A phenylalanine in a loop, close to a helix bearing a tryptophan and neighboring arginines, is the most distinctive residue of the site on this target, a DUF3263 domain-containing protein from Mycobacteriales. The binder is an 86-residue minibinder. All structures are models, and each gain, loss or preservation of binding is calculated rather than measured.

Target sequence: MPGLHPSSPAGEHSEETLTAEAVRMLDFARRWAPFGGGDAEDIFTSFGISSQRFFLRVQQLLAEHPSAVPNPAARSRLAAVCADRLQHPDPTGRPAPQAFIT

Starting binder sequence: SREELRRKLKELLIALIIQKYHFERHGPHPDGEKFIREEIEEIIEEFGDIEAVREVLTELYYVVEDGEYEKISEMIEKLKELIKSV

Modelled complex:
Amino acid sequence: MPGLHPSSPAGEHSEETLTAEAVRMLDFARRWAPFGGGDAEDIFTSFGISSQRFFLRVQQLLAEHPSAVPNPAARSRLAAVCADRLQHPDPTGRPAPQAFIT
Amino acid sequence: SREELRRKLKELLIALIIQKYHFERHGPHPDGEKFIREEIEEIIEEFGDIEAVREVLTELYYVVEDGEYEKISEMIEKLKELIKSV
């Protein structure tokens, strides 16, 4: 029965769960953050989820994996965009999307 | 360093491509234009002693500031060539 002095390495485990899709989501969001995070249509086309679900996921990924966006300014901008898109889904803030339907 | 410069130029290229995409659908994105101009200023401040960097990015800066959308595709190609050269 050895193990009277357990080394309990805490390990940073949350980073080990980044899937390829999570990386793609973070990259998309990071690149679109200066432009408001991307249109809901583009997000659905790329990831098959609503923009609200997308930004919830990105916000969670940032909290769990801050090193995935190591640049502090980019991380801060992305966090601000997530908060804005989640708090104000912006019913009229997007450019007039109906202009191209007609 | 040259690796850092190349990385910044690649991120600038991606932002410019996104701005062009947005322009084609919705017109210019003012926050995106501001971001692009500020990134150019930062790169020129840090790496503007490299003549090719200063020349290409100064041209790009005024293309964006003056809203010369018809030239953005040309600037994308010039930026790609700059990235290859550094």

In the starting model, the binder's first helix runs along the site. Its E11 forms a salt bridge with target R30, while its I14, A15, I18, Q19 and Y21 cover target R31, W32 and F35. Binder H29, in the following loop, also meets target F35. The binder has an F35 of its own, in its second helix, which rests on target P34 and R77. Mutations always refer to the binder, and each candidate is made from and compared with the template, the best design so far.

The first candidate combines R25->Y and F35->V and is predicted to bind worse. Binder R25 has no stable partner in the template, whereas binder F35 lies against target P34 and R77. The candidate cannot be placed reliably on the target. A short, branched valine probably cannot span the surface the ring covers, although the tyrosine may also contribute.

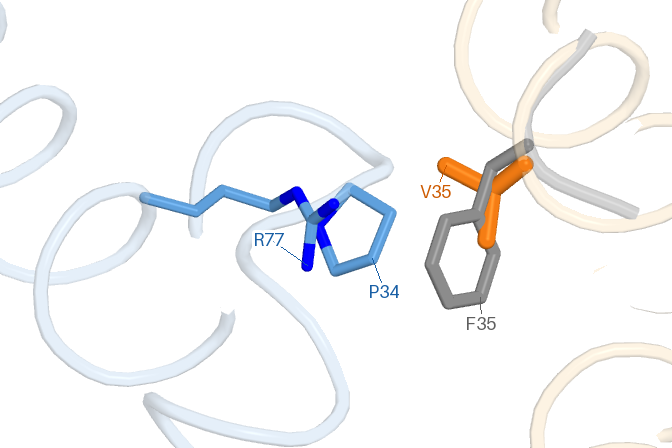
F35->V near target P34 and R77, overlaid on the template's pose, with the old side chain gray, the new one orange and target residues blue. In every panel, a dashed line is a polar contact in that particular model; some don't hold up in repeat predictions, and the text doesn't count them.

With Y21->N and F35->Y, binding is disfavored by the calculation, and the pose is uncertain. Asparagine removes the ring that binder Y21 sets against target W32, while tyrosine adds a hydroxyl to the ring facing target P34 and R77. Either lost aromatic contact or a poorly accommodated polar group could be responsible.

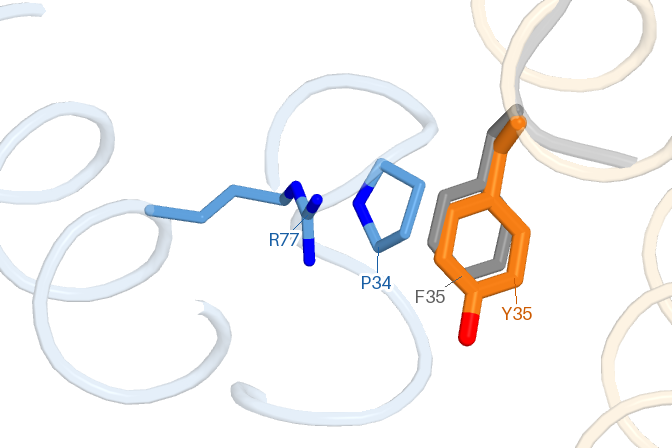
F35->Y overlaid on the template's pose, with target P34 and R77.

The pair I14->F and F35->W reduces predicted binding. Binder I14, in the first helix, lies along target R31, and both mutations enlarge side chains that already touch the target. No dependable pose emerges, which suggests that at least one position has little room for extra bulk.

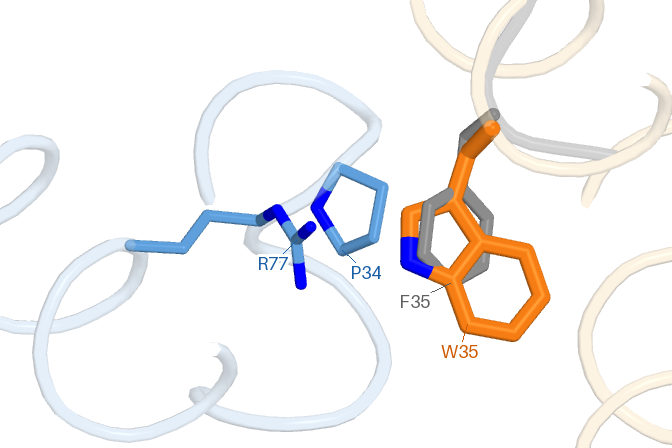
F35->W superimposed on the template's pose, beside target P34 and R77.

A candidate carrying A15->K and D31->L is less likely to bind, by the model, and has no well-defined pose. Binder A15 sits against target F35, where a long, charged lysine may be hard to fit. Binder D31, at the start of the second helix, only grazes target P34, but leucine there could disturb the helix end.

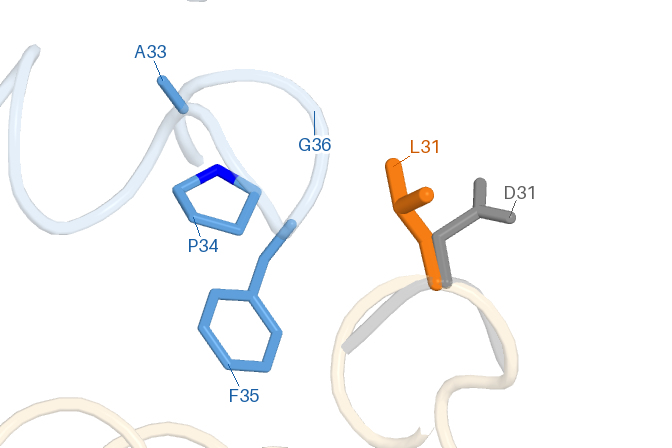
D31->L overlaid on the template's pose, near target A33, P34, F35 and G36.

The single mutation H26->Y is computed to be unfavorable. Binder H26, at the end of the first helix, makes only marginal contact with target D39, yet its replacement leaves the pose uncertain. So light a contact explains little, though a larger, neutral ring may be a poor neighbor for the carboxylate.

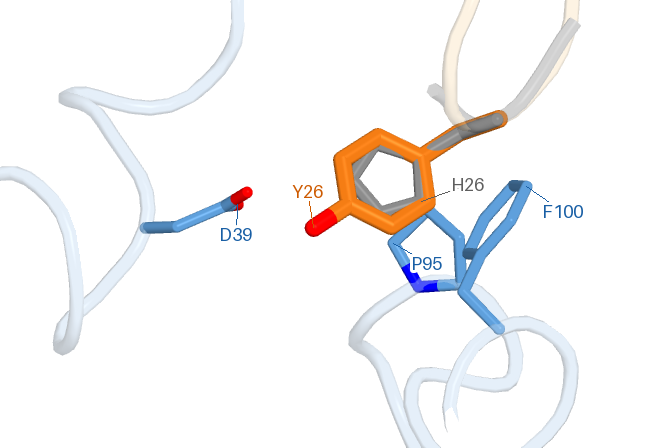
H26->Y superimposed on the template's pose, with target D39, P95 and F100.

H29->M also lowers predicted binding. The binder's loop histidine touches target F35 and hydrogen-bonds to its backbone, and with methionine the binder is no longer placed reliably. One possible reading is that a flexible, nonpolar side chain is ill suited to the exposed backbone of this target loop.

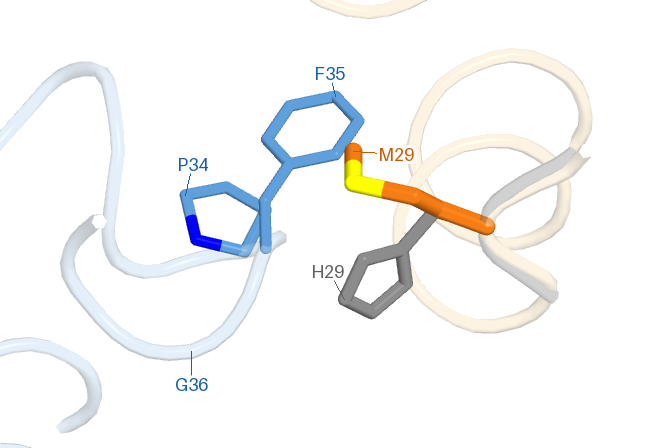
H29->M overlaid on the template's pose, beside target P34, F35 and G36.

Together, Y21->M and F35->D are disfavored by the calculation. They remove the binder's rings from target W32 and from target P34 and R77, and no clear pose remains. Aspartate could in principle pair with the arginine, but it offers the proline little nonpolar surface. The effects cannot be separated, and the starting design remains the template.

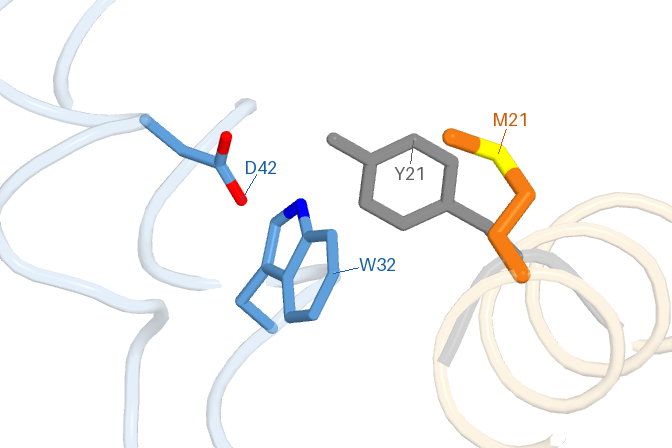
Y21->M superimposed on the template's pose, near target W32 and D42.

With E65->K, predicted binding is improved. Position 65 is in the binder's third helix, and neither glutamate nor lysine has a lasting contact with the target, so the contacts do not explain the gain. An indirect effect of the charge reversal is possible. This candidate becomes the template.

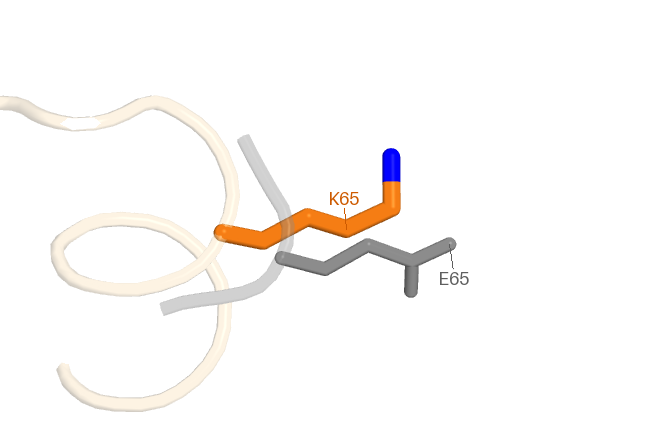
E65->K, with no target residue close enough to be shown.

The candidate with K10->E and H29->N is predicted to bind far better. Binder position 10, in the first helix, has no stable target contact before or after. Asparagine at 29 gives up the histidine's backbone hydrogen bond and only brushes target P34 and F35, so that bond is evidently dispensable. Elsewhere, binder R25 gains salt bridges with target D39 and D42, and binder H26 settles against target D39. The smaller loop residue may let the helix end approach this acidic patch, or the new glutamate may complement the target's arginines at a distance. Neither mutation is tested alone, and both are carried forward.

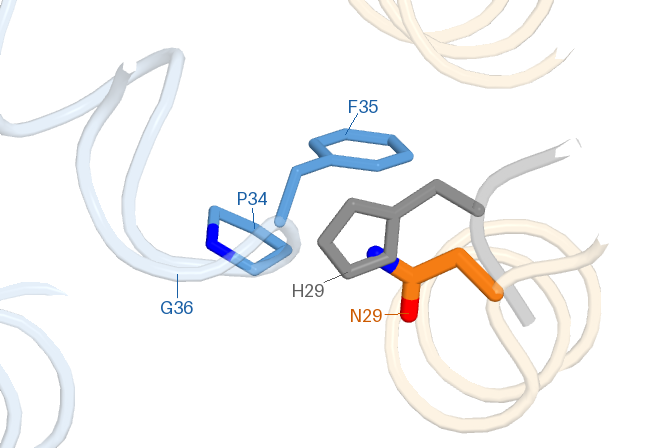
H29->N beside target P34, F35 and G36.

D31->N leaves predicted binding essentially unchanged. Asparagine skims target P34 just as aspartate does, and a salt bridge that binder R25 makes with target E41 in the template disappears. Neither that bridge nor the charge at binder position 31 appears to matter much. The mutation is not kept.

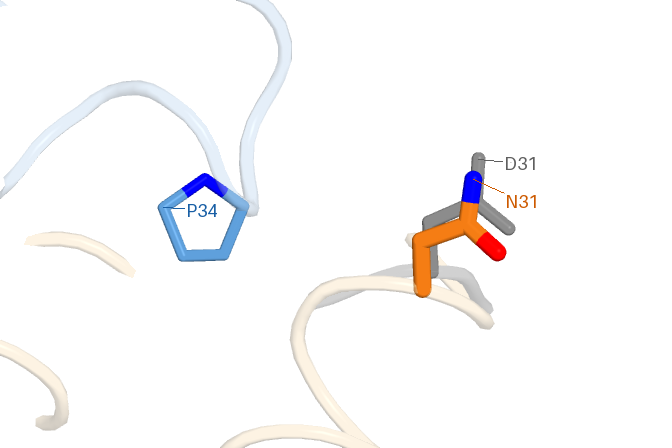
D31->N next to target P34.

Combining Q19->M with F35->G makes the binder much less likely to bind, by the model, and its placement becomes uncertain. Binder Q19 lies against target F35 in the template. Glycine at binder position 35 removes the whole side chain facing target P34 and R77 and may also loosen the second helix. It is the more drastic change, although a cost from methionine cannot be excluded.

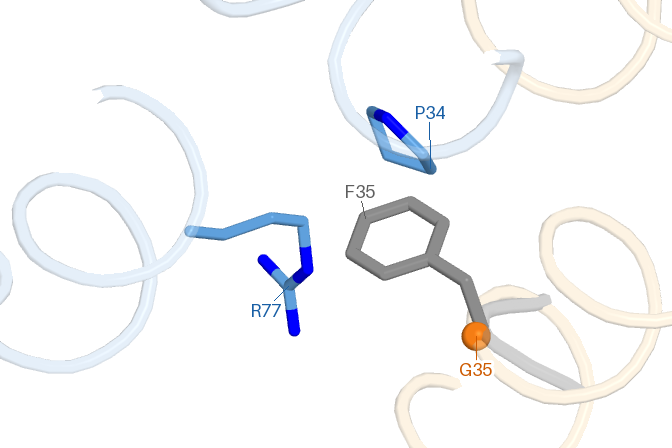
F35->G overlaid on the template's pose, with target P34 and R77.

H26->K together with D31->N is computed to be unfavorable. Binder H26 both touches and hydrogen-bonds to target D39 in this template, and lysine replaces those contacts with a salt bridge. Asparagine again only grazes target P34. Since D31->N alone is about neutral, the loss probably comes from the lysine or the combination. An exposed salt bridge need not outweigh the snug contact it replaces.

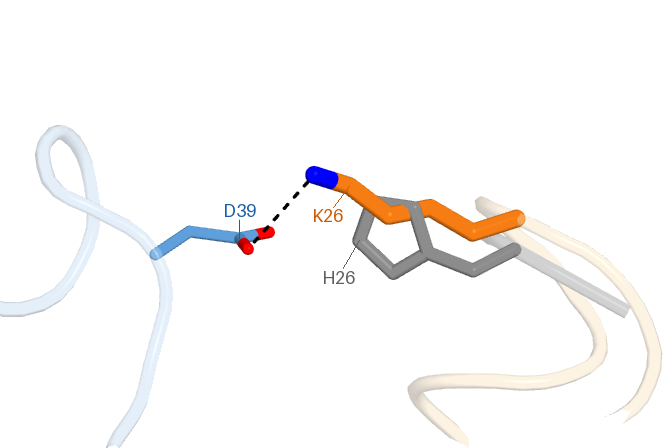
H26->K facing target D39.

H22->Y is favored by the calculation. In the binder's first helix, the histidine lies against target W32, whereas the tyrosine rests on target F35. The larger ring plausibly covers this aromatic surface better. Binder H26 stops lying closely against target D39, though it keeps its hydrogen bond. The tyrosine is retained in the template.

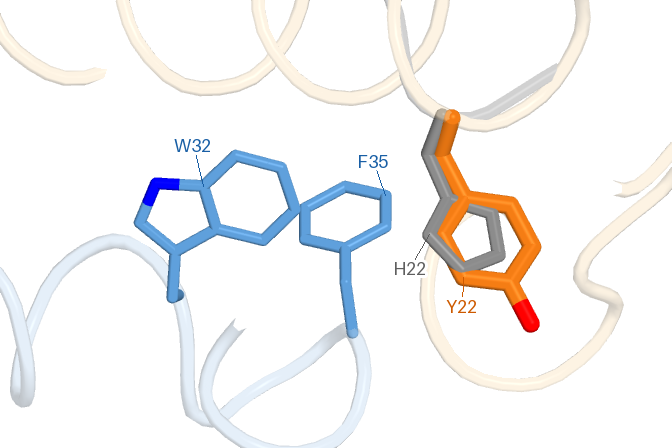
H22->Y with target W32 and F35.

Q19->S with H26->K is predicted to bind better. Serine keeps the contact that binder Q19 makes with target F35, using a much smaller side chain, and lysine exchanges the hydrogen bond to target D39 for a salt bridge. The same lysine was part of a disfavored candidate earlier, so its value may depend on context: with binder Y22 present, the histidine has less contact to lose. Alternatively, serine may supply the gain by easing crowding around target F35. Both mutations enter the template.

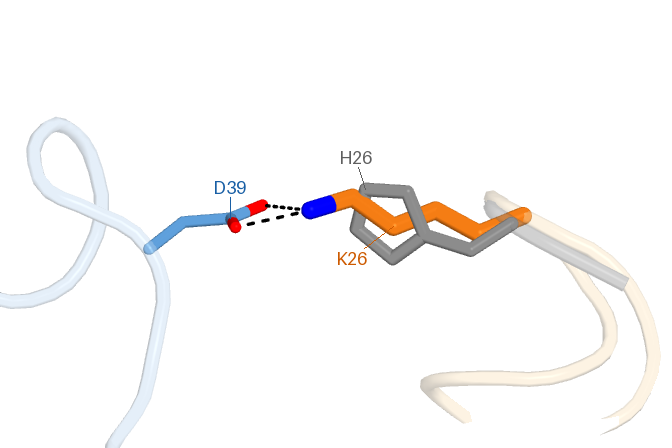
H26->K beside target D39.

Predicted binding is reduced by E11->S. In the template, binder E11 forms salt bridges with target R30 and R31, while the short, neutral serine holds no target contact. Binder N29 gains a hydrogen bond to the backbone of target F35, but this does not compensate. Charge pairing with the arginines appears to help secure this part of the first helix.

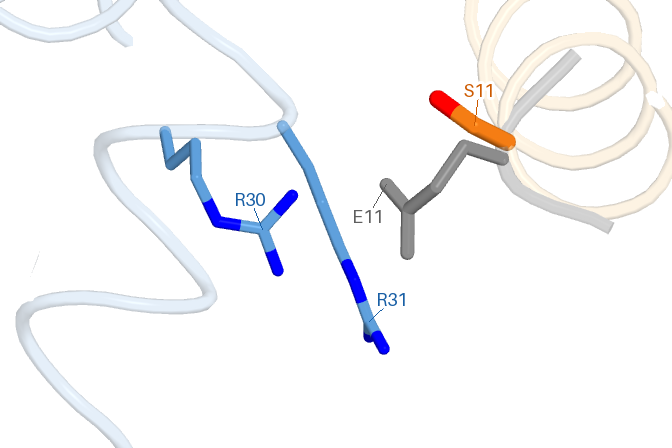
E11->S near target R30 and R31.

The combination of E11->Y and I18->L is strongly disfavored by the calculation. Tyrosine at binder position 11 forfeits the salt bridges and scarcely reaches target R30. Leucine at 18 touches the same target residues as isoleucine, R31, W32 and F35. The loss exceeds that of E11->S, so either the bulky tyrosine or the altered branching at 18 probably adds a penalty beyond the missing charge.

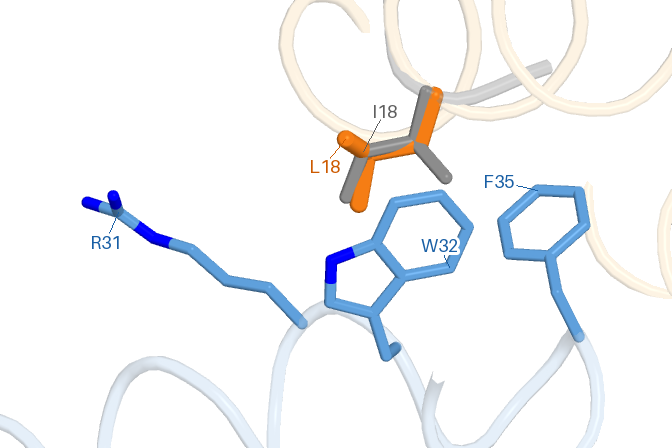
I18->L among target R31, W32 and F35.

A candidate with I14->Y and Y22->G is predicted to bind far worse and lacks a reliable pose. Tyrosine puts a large ring where binder I14 meets target R31. Glycine removes binder Y22, which in this template only lightly touches target W32 and F35, and it may destabilize the first helix. Both candidates with a ring at position 14 fare poorly, but each carries another mutation.

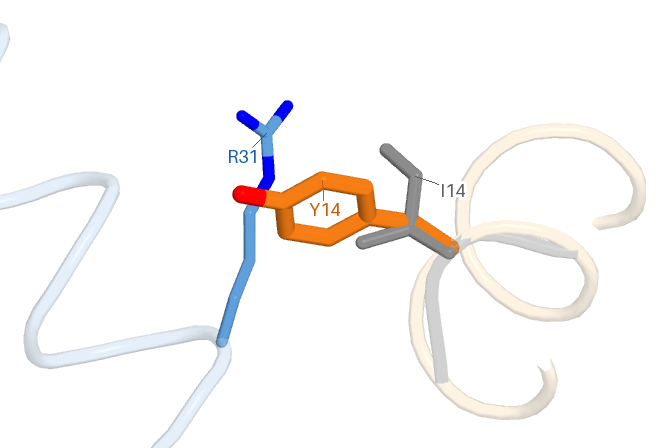
I14->Y superimposed on the template's pose, beside target R31.

F35->L alone sharply reduces predicted binding. The binder's contact with target P34 and R77 gives way to an uncertain pose, even though leucine is also hydrophobic. A flat aromatic face, which can stack on proline and lie along arginine, therefore seems to matter. The tyrosine and tryptophan candidates hint that size and polarity matter too, though neither isolates the position.

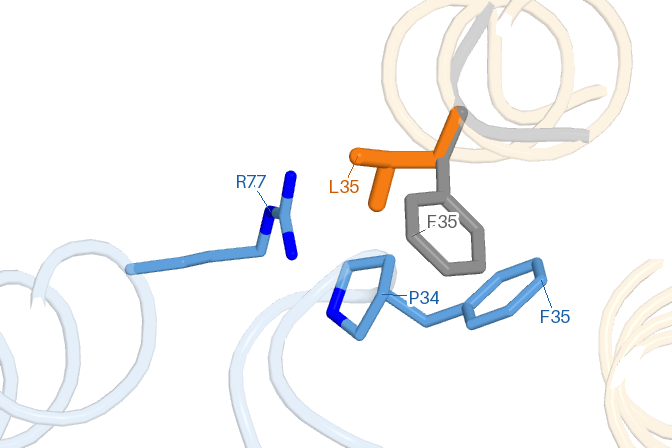
F35->L overlaid on the template's pose, with target P34, F35 and R77.

The best design overall carries K10->E, Q19->S, H22->Y, H26->K, H29->N and E65->K. It is predicted to bind far better than the starting design, and its interface is modelled with confidence.

Final binder sequence: SREELRRKLEELLIALIISKYYFERKGPNPDGEKFIREEIEEIIEEFGDIEAVREVLTELYYVVKDGEYEKISEMIEKLKELIKSV

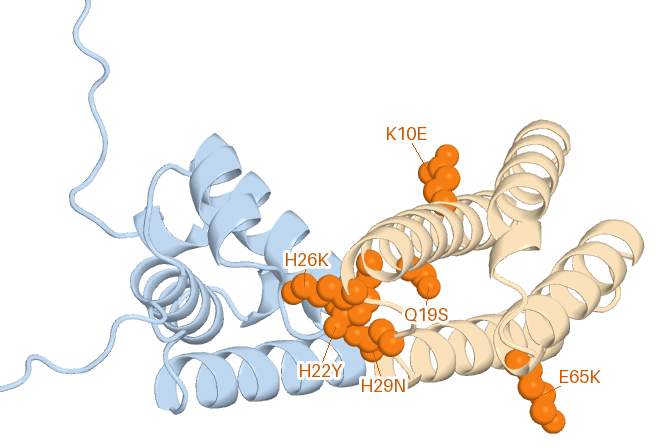
The final complex, with the target pale blue, the binder pale orange and side chains that differ from the start as orange spheres.

The predictions favor a binder that covers the target's aromatic patch and matches the charges on either side. The clearest preferences are for phenylalanine at binder position 35, against target P34 and R77, and glutamate at 11, paired with target R30 and R31. In the best design, binder I14 lies along target R31, binder I18 spans target R31, W32 and F35, and binder Y21 rests on target W32 while hydrogen-bonding to target D42. These branched and aromatic side chains are best retained, although they were changed only alongside other mutations.

Around target F35, the calculation favors tyrosine over histidine at binder position 22 and accommodates the small polar S19 and N29. The backbone of binder G32 hydrogen-bonds to that of target P34. Target D39 pairs with binder K26, whose benefit appears to depend on its surroundings. The predictions argue against replacing binder F35, removing the charge at 11, and placing tyrosine at 26 or methionine at 29. More tentatively, they disfavor large rings at 14, lysine at 15 and glycine at 22.